Editing a nanobody against ribonuclease P protein

The target is the ribonuclease P protein component from Alphaproteobacteria.

Target sequence: MASTCGRLKKRPEFLRVANHGSRSVMRGLVLQSAQRHGEDDDEPRIGFTVSKKVGNAVRRNRARRRLKAIADMLAPELAKAGCDYVIVGRYSAADRPFEKLVSDMRRAFLDPNPQRGRR

Starting nanobody, numbered sequentially along the chain: EVQLVESGGGLVQTGGSLRLSCTASGSLSRFSVIGWYRQVPGTQYELVAGIFRSGRIFYEDSVKGRFTISRDNAKNTLYLQMNSLKPEDTGMYYCAGRRKSTQEFSWGQGTQVTVSS

Predicted starting complex, target first:
Amino acid sequence: MASTCGRLKKRPEFLRVANHGSRSVMRGLVLQSAQRHGEDDDEPRIGFTVSKKVGNAVRRNRARRRLKAIADMLAPELAKAGCDYVIVGRYSAADRPFEKLVSDMRRAFLDPNPQRGRR
Amino acid sequence: EVQLVESGGGLVQTGGSLRLSCTASGSLSRFSVIGWYRQVPGTQYELVAGIFRSGRIFYEDSVKGRFTISRDNAKNTLYLQMNSLKPEDTGMYYCAGRRKSTQEFSWGQGTQVTVSS
């Protein structure tokens, strides 16, 4: 089955997920998620950010590329319909062994009890 | 409504084996992913292994090489073969699947696995 997963590009979209969503914290990343309301489009969408604690631009670009590659592998089967996600690269995202980072993302998508971001 | 029922837990010595079964009251194809979680009381659930609807299998690092997940779609049954068991594998094992239609997890009641040193 061909997978379809949109991208978040605009700052207000990132802020909505951060402020109104839930989060799952793993060693190499944080997965933020929020259900969209009142929309018929159920395509999941994913945005990427990388903490400045990751390091310089070279390291941040490496982390972003690795997270995008892993998301392309996992999101088709794990991303929930109608949800927006933001994947935040943590300080280890550039260097963490690839399979460990894959495990982080899988565990995050399958977290049965994510922390709520707002009350 | 899909019910999940686990069986096959028990007491076993370090190095031993157990085979867990999870029988669903309906087709496994209703889940986008189905698998096993485990929990020591008072702790967070730990993902163990799962099968996507596509048939693709994954294992967490702590069990890779020792555990084997499989399914029999004709019997609506999911299996977990656990070999080379260690005391840290002790816990309540739950069959759980995320329903494609609702995006919510269905959980079994759990089966206890105790690995003595």

All structures and binding effects here are computer predictions, not measurements.

Do F to L at position 52 and Q to L at position 103 improve, impair or maintain binding? They are predicted to improve it, and this candidate becomes the baseline. In CDR2, L52 still rests against target E77 but gives up the phenylalanine's contact with L78. In CDR3, L103 keeps the glutamine's contact with target K80 and also reaches C83. Elsewhere, binder E60 loses its salt bridge to target R106, and binder R98 stops lying against target K80. Neither edit can be credited alone.

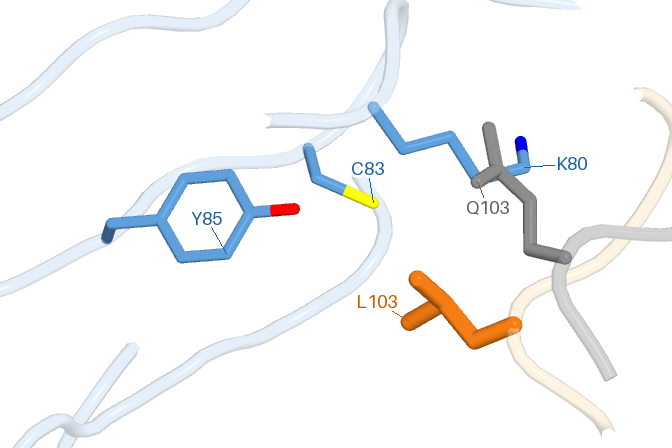
Q to L at position 103 near target K80, C83 and Y85, with the old binder overlaid on the new pose, the old side chain gray, the new one orange and target residues blue. Each close-up shows one of several predicted models, with close polar atoms joined by dashes; only those that persist from model to model count as bonds in the text.

What consequence do S to G at position 101 and T to R at position 102 have? Predicted binding becomes weaker, so the baseline stays. Both original CDR3 residues only graze target K80. G101 brushes target Q35 and K80, while R102 gains a backbone hydrogen bond to K80. A more flexible loop or a positive charge near a lysine might outweigh that bond, but the contacts do not settle it.

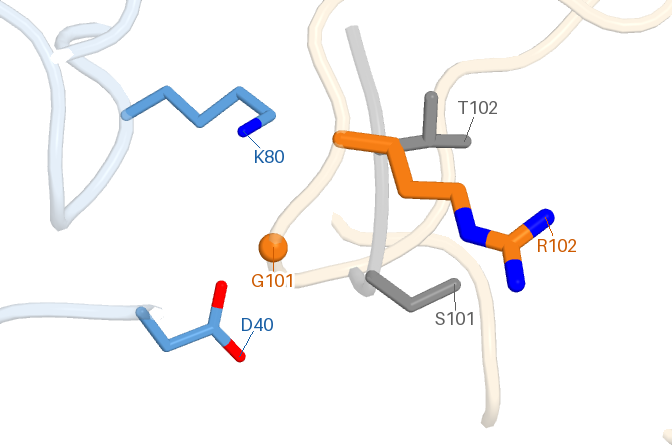
S to G at position 101 and T to R at position 102, with target D40 and K80.

Would K to R at position 100 be a step backward? No, the prediction is more like standing still, and the lysine stays. Either residue at this CDR3 position only skims target K80. The edit preserves a long, positive side chain, which probably explains why so little changes.

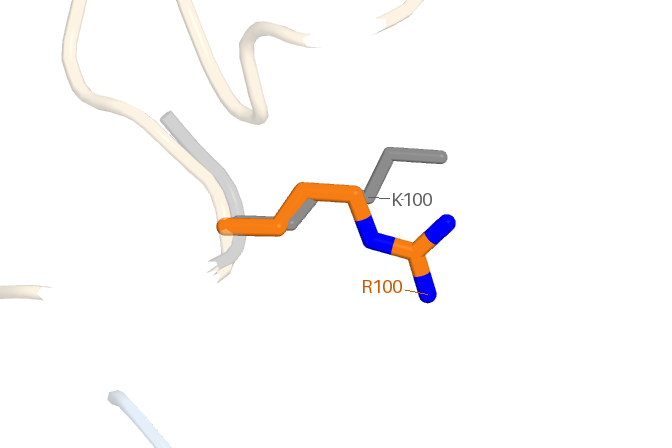
K to R at position 100, with no target residue close enough to be drawn.

Is L to G at position 103 expected to improve, impair or maintain binding? It is predicted to improve it, and G103 joins the baseline. The leucine lies against target K80 and C83, whereas glycine makes only faint contact with K80. Meanwhile, binder R98 settles back against target K80. Removing the side chain may give CDR3 room or flexibility that is worth more than the leucine's own contacts.

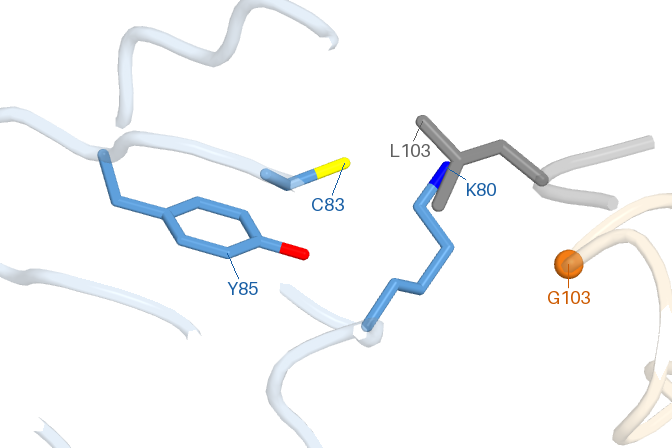
L to G at position 103, with target K80, C83 and Y85.

What happens to binding with S to N at position 54 and F to M at position 105? It is predicted to become much weaker, and both edits are dropped. In the baseline, S54 of CDR2 hydrogen bonds to target E77 through both backbone and side chain, and F105 of CDR3 covers target L110 and P112. The candidate cannot be placed reliably on the target, so there are no new contacts to read. Losing either the small hydrogen bond donor or the aromatic ring could be responsible.

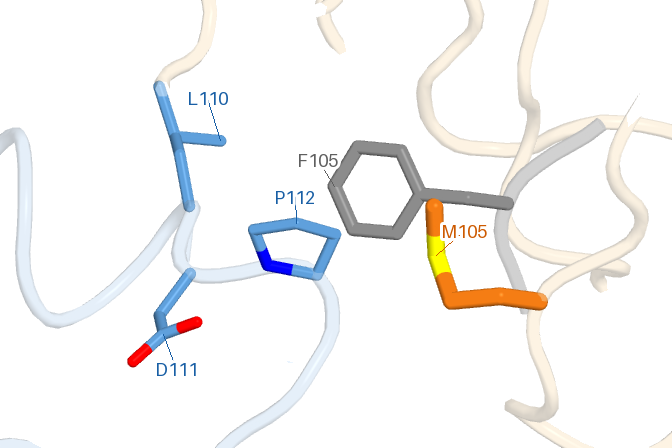
F to M at position 105, with target L110, D111 and P112.

Would F to Q at position 58 set the binder back? Yes, predicted binding worsens sharply, and the baseline stands. F58 in CDR2 lies across R106 and L110, neighbors on one face of a target helix. A flat, nonpolar ring suits both a leucine and the long stem of an arginine. Glutamine is polar and flexible and presumably cannot fill that role, though its placement is too uncertain to inspect.

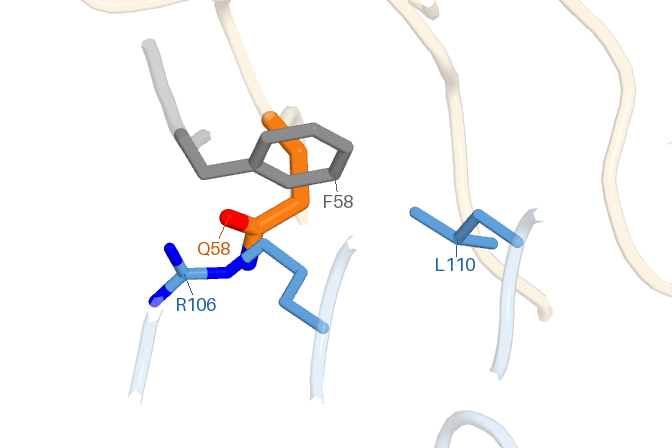
F to Q at position 58, with target R106 and L110.

Will S to A at position 54 and F to L at position 58 improve, impair or maintain binding? They are expected to impair it severely, and neither is kept. A54 loses the serine's hydrogen bonds to target E77, and L58 touches target R106 but no longer L110. Binder L47 and F105 also come away from target L110, and binder D61 loses its salt bridge to target K100, although binder L52 gains contact with target L78. The loosening around L110 suggests that leucine is a poor substitute for the ring, but the alanine may share the blame.

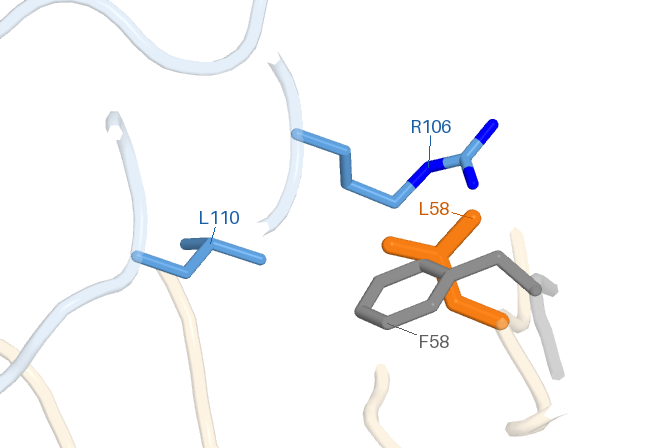
F to L at position 58, with target R106 and L110.

What consequence does R to Y at position 98 have? Predicted binding becomes much stronger, and Y98 enters the baseline. The CDR3 arginine hydrogen bonds to the backbone of target L78 and F109 and leans on K80. Tyrosine keeps the bond to L78 and lays its ring against target L78 and L110. It probably suits this spot because it combines a hydrogen bond donor with a broad surface for the leucines, while removing a positive charge near target K80. Other contacts form too: binder Y45 with target P112, binder L47 with target R107, and binder K100 with target E77.

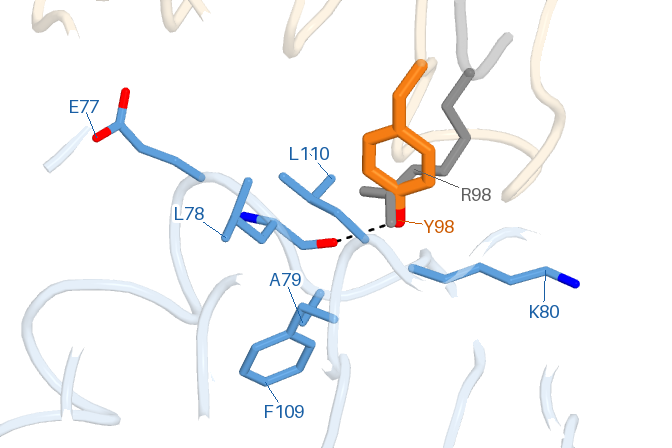
R to Y at position 98, with target E77, L78, A79, K80, F109 and L110.

Would L to F at position 52 and I to T at position 57 be a step backward? Yes, predicted binding is far worse, so the baseline holds. Of these CDR2 residues, L52 rests on target E77, while I57 makes no lasting contact with the target. The candidate has no dependable bound arrangement. Position 57 might help shape the loop, but this pair of edits cannot establish that.

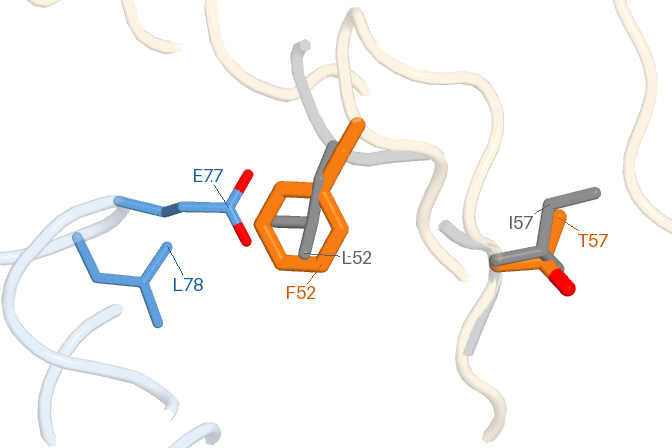
L to F at position 52 and I to T at position 57, overlaid on the baseline's pose near target E77 and L78.

Should S to N at position 32 and R to L at position 56 improve, impair or maintain binding? They are predicted to maintain it, and the baseline is unchanged. In CDR1, N32 grazes target E77 just as serine does. In CDR2, L56 gives up the arginine's salt bridge to E77 and finds no steady partner, and binder F58 slips off target L110. The salt bridge appears dispensable, unless the other edit makes up for it.

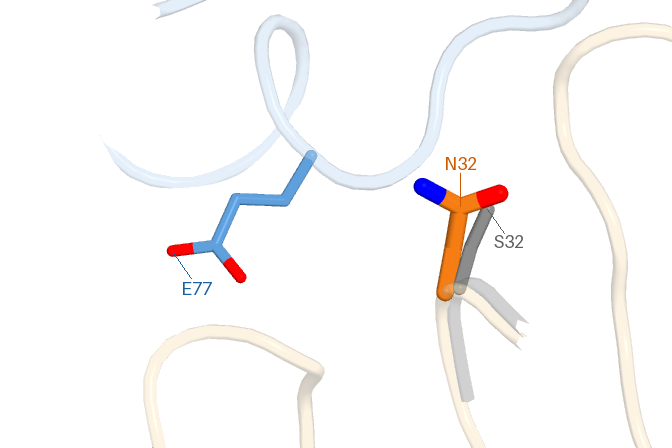
S to N at position 32, with target E77.

How does G to Y at position 103 affect binding? It is expected to become much weaker, so glycine stays. Tyrosine presses against target K80, which glycine hardly reaches, but binder K100 loses its backbone hydrogen bond to the backbone of target A81. Since glycine also outperforms leucine here, a bulky side chain probably interferes with the way CDR3 settles against this target loop.

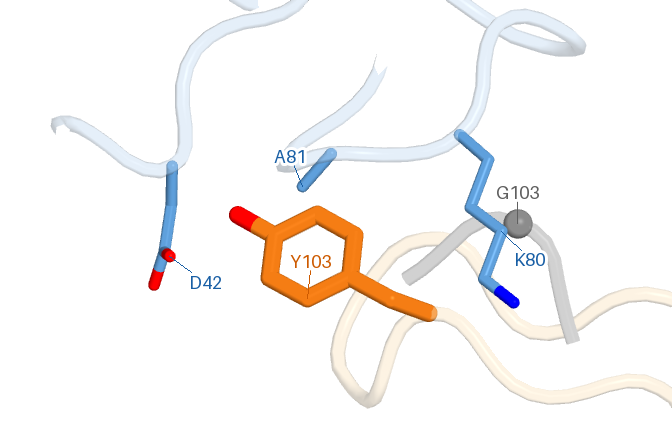
G to Y at position 103 near target D42, K80 and A81, with the old binder overlaid on the new pose.

Would L to F at position 52 and R to K at position 56 lose ground? No, predicted binding stays about level, and the edits are not adopted. F52 adds target L78 to the leucine's contact with E77. K56 loses the salt bridge to target E77 and merely brushes M73, and binder Y45 leaves target P112. Phenylalanine can thus be tolerated at 52, which points toward threonine at 57 as the earlier problem, without proving it.

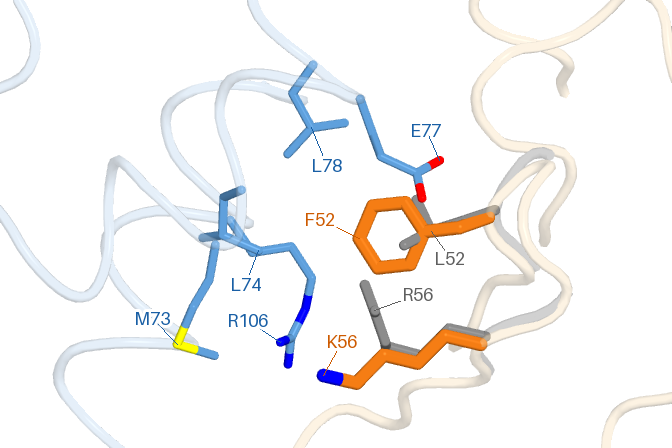
L to F at position 52 and R to K at position 56, with target M73, L74, E77, L78 and R106.

Does F to E at position 105 improve, impair or maintain binding? It is predicted to impair it badly and is set aside. F105 spans target L110, D111 and P112, and the glutamate candidate finds no convincing position on the target. A negative charge would plausibly fit poorly against a leucine and a proline, especially with an aspartate between them.

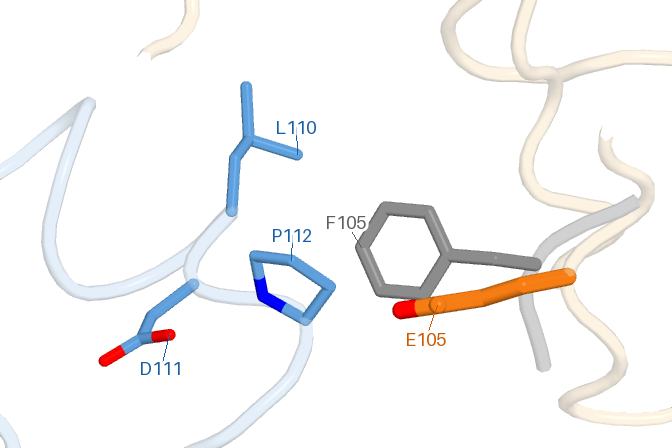
F to E at position 105, overlaid on the baseline's pose near target L110, D111 and P112.

What consequence does F to T at position 58 have? Modelled binding becomes weaker, and phenylalanine remains. T58 still touches target R106 and adds a hydrogen bond to it, but does not reach L110. Binder S54 gains a backbone hydrogen bond to target E77, while binder L47 loses contact with target R107. The new polar bonds apparently fail to repay the loss of the ring's broad nonpolar contact.

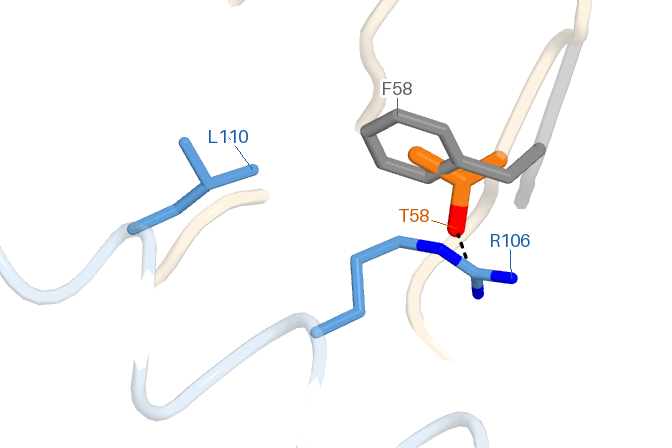
F to T at position 58, with target R106 and L110.

Would S to P at position 32 be a step backward? Yes, a large one in the prediction, and serine is retained. Both residues only skim target E77, so the direct contacts do not explain the drop. Farther away, binder L47 parts from target R107 and binder F105 from target D111, while binder E60 comes to rest against R107. Proline restricts the backbone and lacks an amide hydrogen, so it may reshape CDR1 and disturb how the nanobody sits.

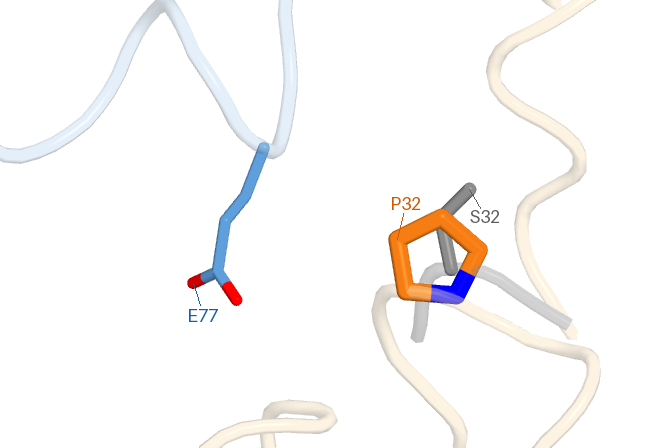
S to P at position 32, with target E77.

Are S to R at position 54 and F to Y at position 58 likely to improve, impair or maintain binding? They are expected to impair it greatly, and the baseline stays. S54 hydrogen bonds to target E77 and F58 covers target R106 and L110, but no trustworthy arrangement emerges for their replacements. Arginine may be too long for the serine's place, or tyrosine's hydroxyl may not fit. The two effects cannot be separated.

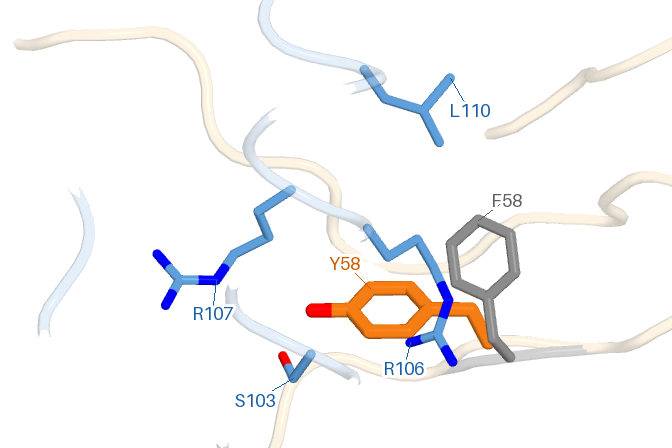
F to Y at position 58, overlaid on the baseline's pose near target S103, R106, R107 and L110.

What does Y to F at position 98 do to binding? It becomes weaker in the prediction, so tyrosine is kept. F98 still lies against target L78 and L110, but without a hydroxyl it cannot hydrogen bond to the L78 backbone. Binder R56 also loses its salt bridge to target E77. Arginine offers the hydrogen bond and phenylalanine the ring, and tyrosine seems to beat both by supplying the two together.

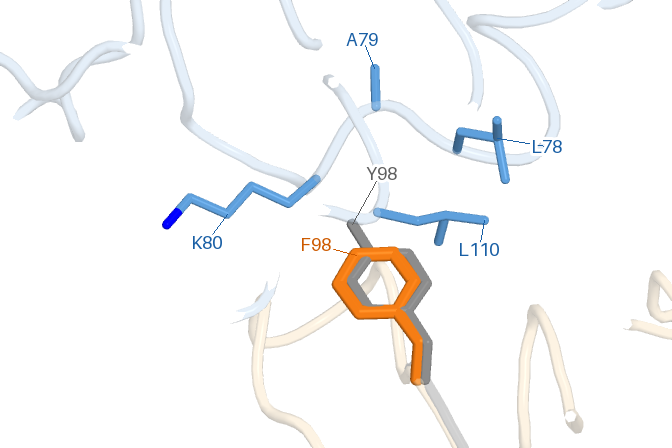
Y to F at position 98, with target L78, A79, K80 and L110.

Would S to I at position 54 and K to D at position 100 move the binder backward? Yes, predicted binding worsens greatly, and neither edit carries forward. In the baseline, S54 hydrogen bonds to target E77. Binder K100 lies along E77 and hydrogen bonds to target S3 and the backbone of P76 and A81. The candidate binds in a different modelled orientation, with I54 against target E99, and D100 touching target F98 and forming salt bridges to R62 and R66. Losing the serine's hydroxyl or putting a negative charge beside E77 could each disfavor the original arrangement.

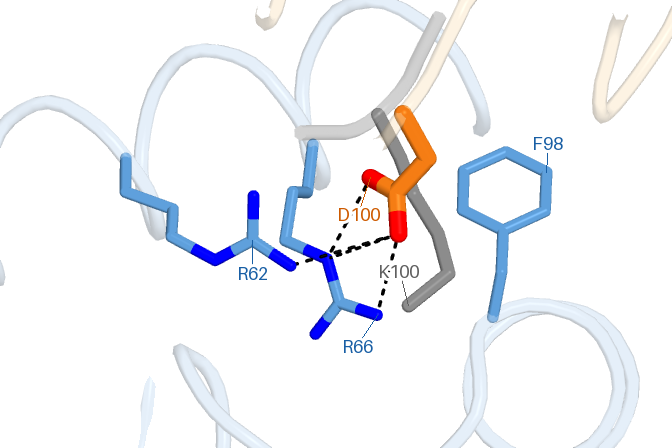
K to D at position 100 near target R62, R66 and F98, with the old binder overlaid on the new pose.

The best design overall carries F to L at position 52, R to Y at position 98 and Q to G at position 103. It is predicted to bind far better than the starting nanobody, with a confidently modelled interface.

Final sequence: EVQLVESGGGLVQTGGSLRLSCTASGSLSRFSVIGWYRQVPGTQYELVAGILRSGRIFYEDSVKGRFTISRDNAKNTLYLQMNSLKPEDTGMYYCAGYRKSTGEFSWGQGTQVTVSS

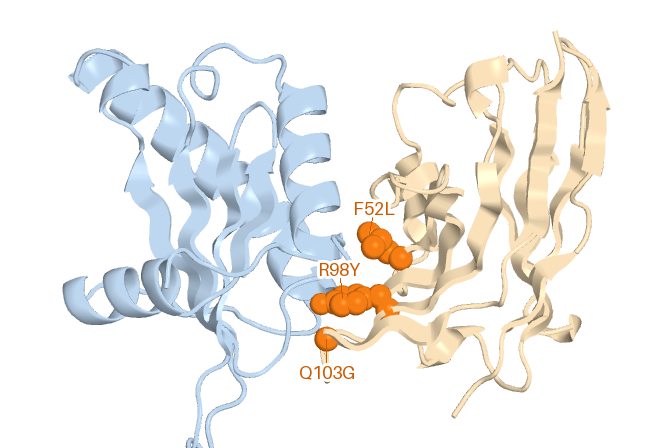
The whole final complex, with the target pale blue, the binder pale orange and the side chains that differ from the start as orange spheres.

The predictions favor a binder that surrounds target L110 and the nearby L78 and P112 with nonpolar and aromatic side chains. Position 98 does best with tyrosine, which offers a ring for the leucines and a hydroxyl for the L78 backbone. Positions 58 and 105 favor phenylalanine. Binder V33 and the framework residues Y37, Y45, L47 and W107 complete this surface, while binder E60 and D61 pair with target R107 and K100, though none of these is tested by an edit.

Near target E77, the predictions favor keeping a small hydrogen bond donor at 54, although serine is only ever replaced alongside another edit. A long, positive side chain appears to suit position 100, and glycine is preferred at 103. Positions 52 and 56 look more forgiving. The changes to avoid are bulk at 103, proline at 32, a negative charge at 105, smaller polar residues at 58 and loss of the hydroxyl at 98.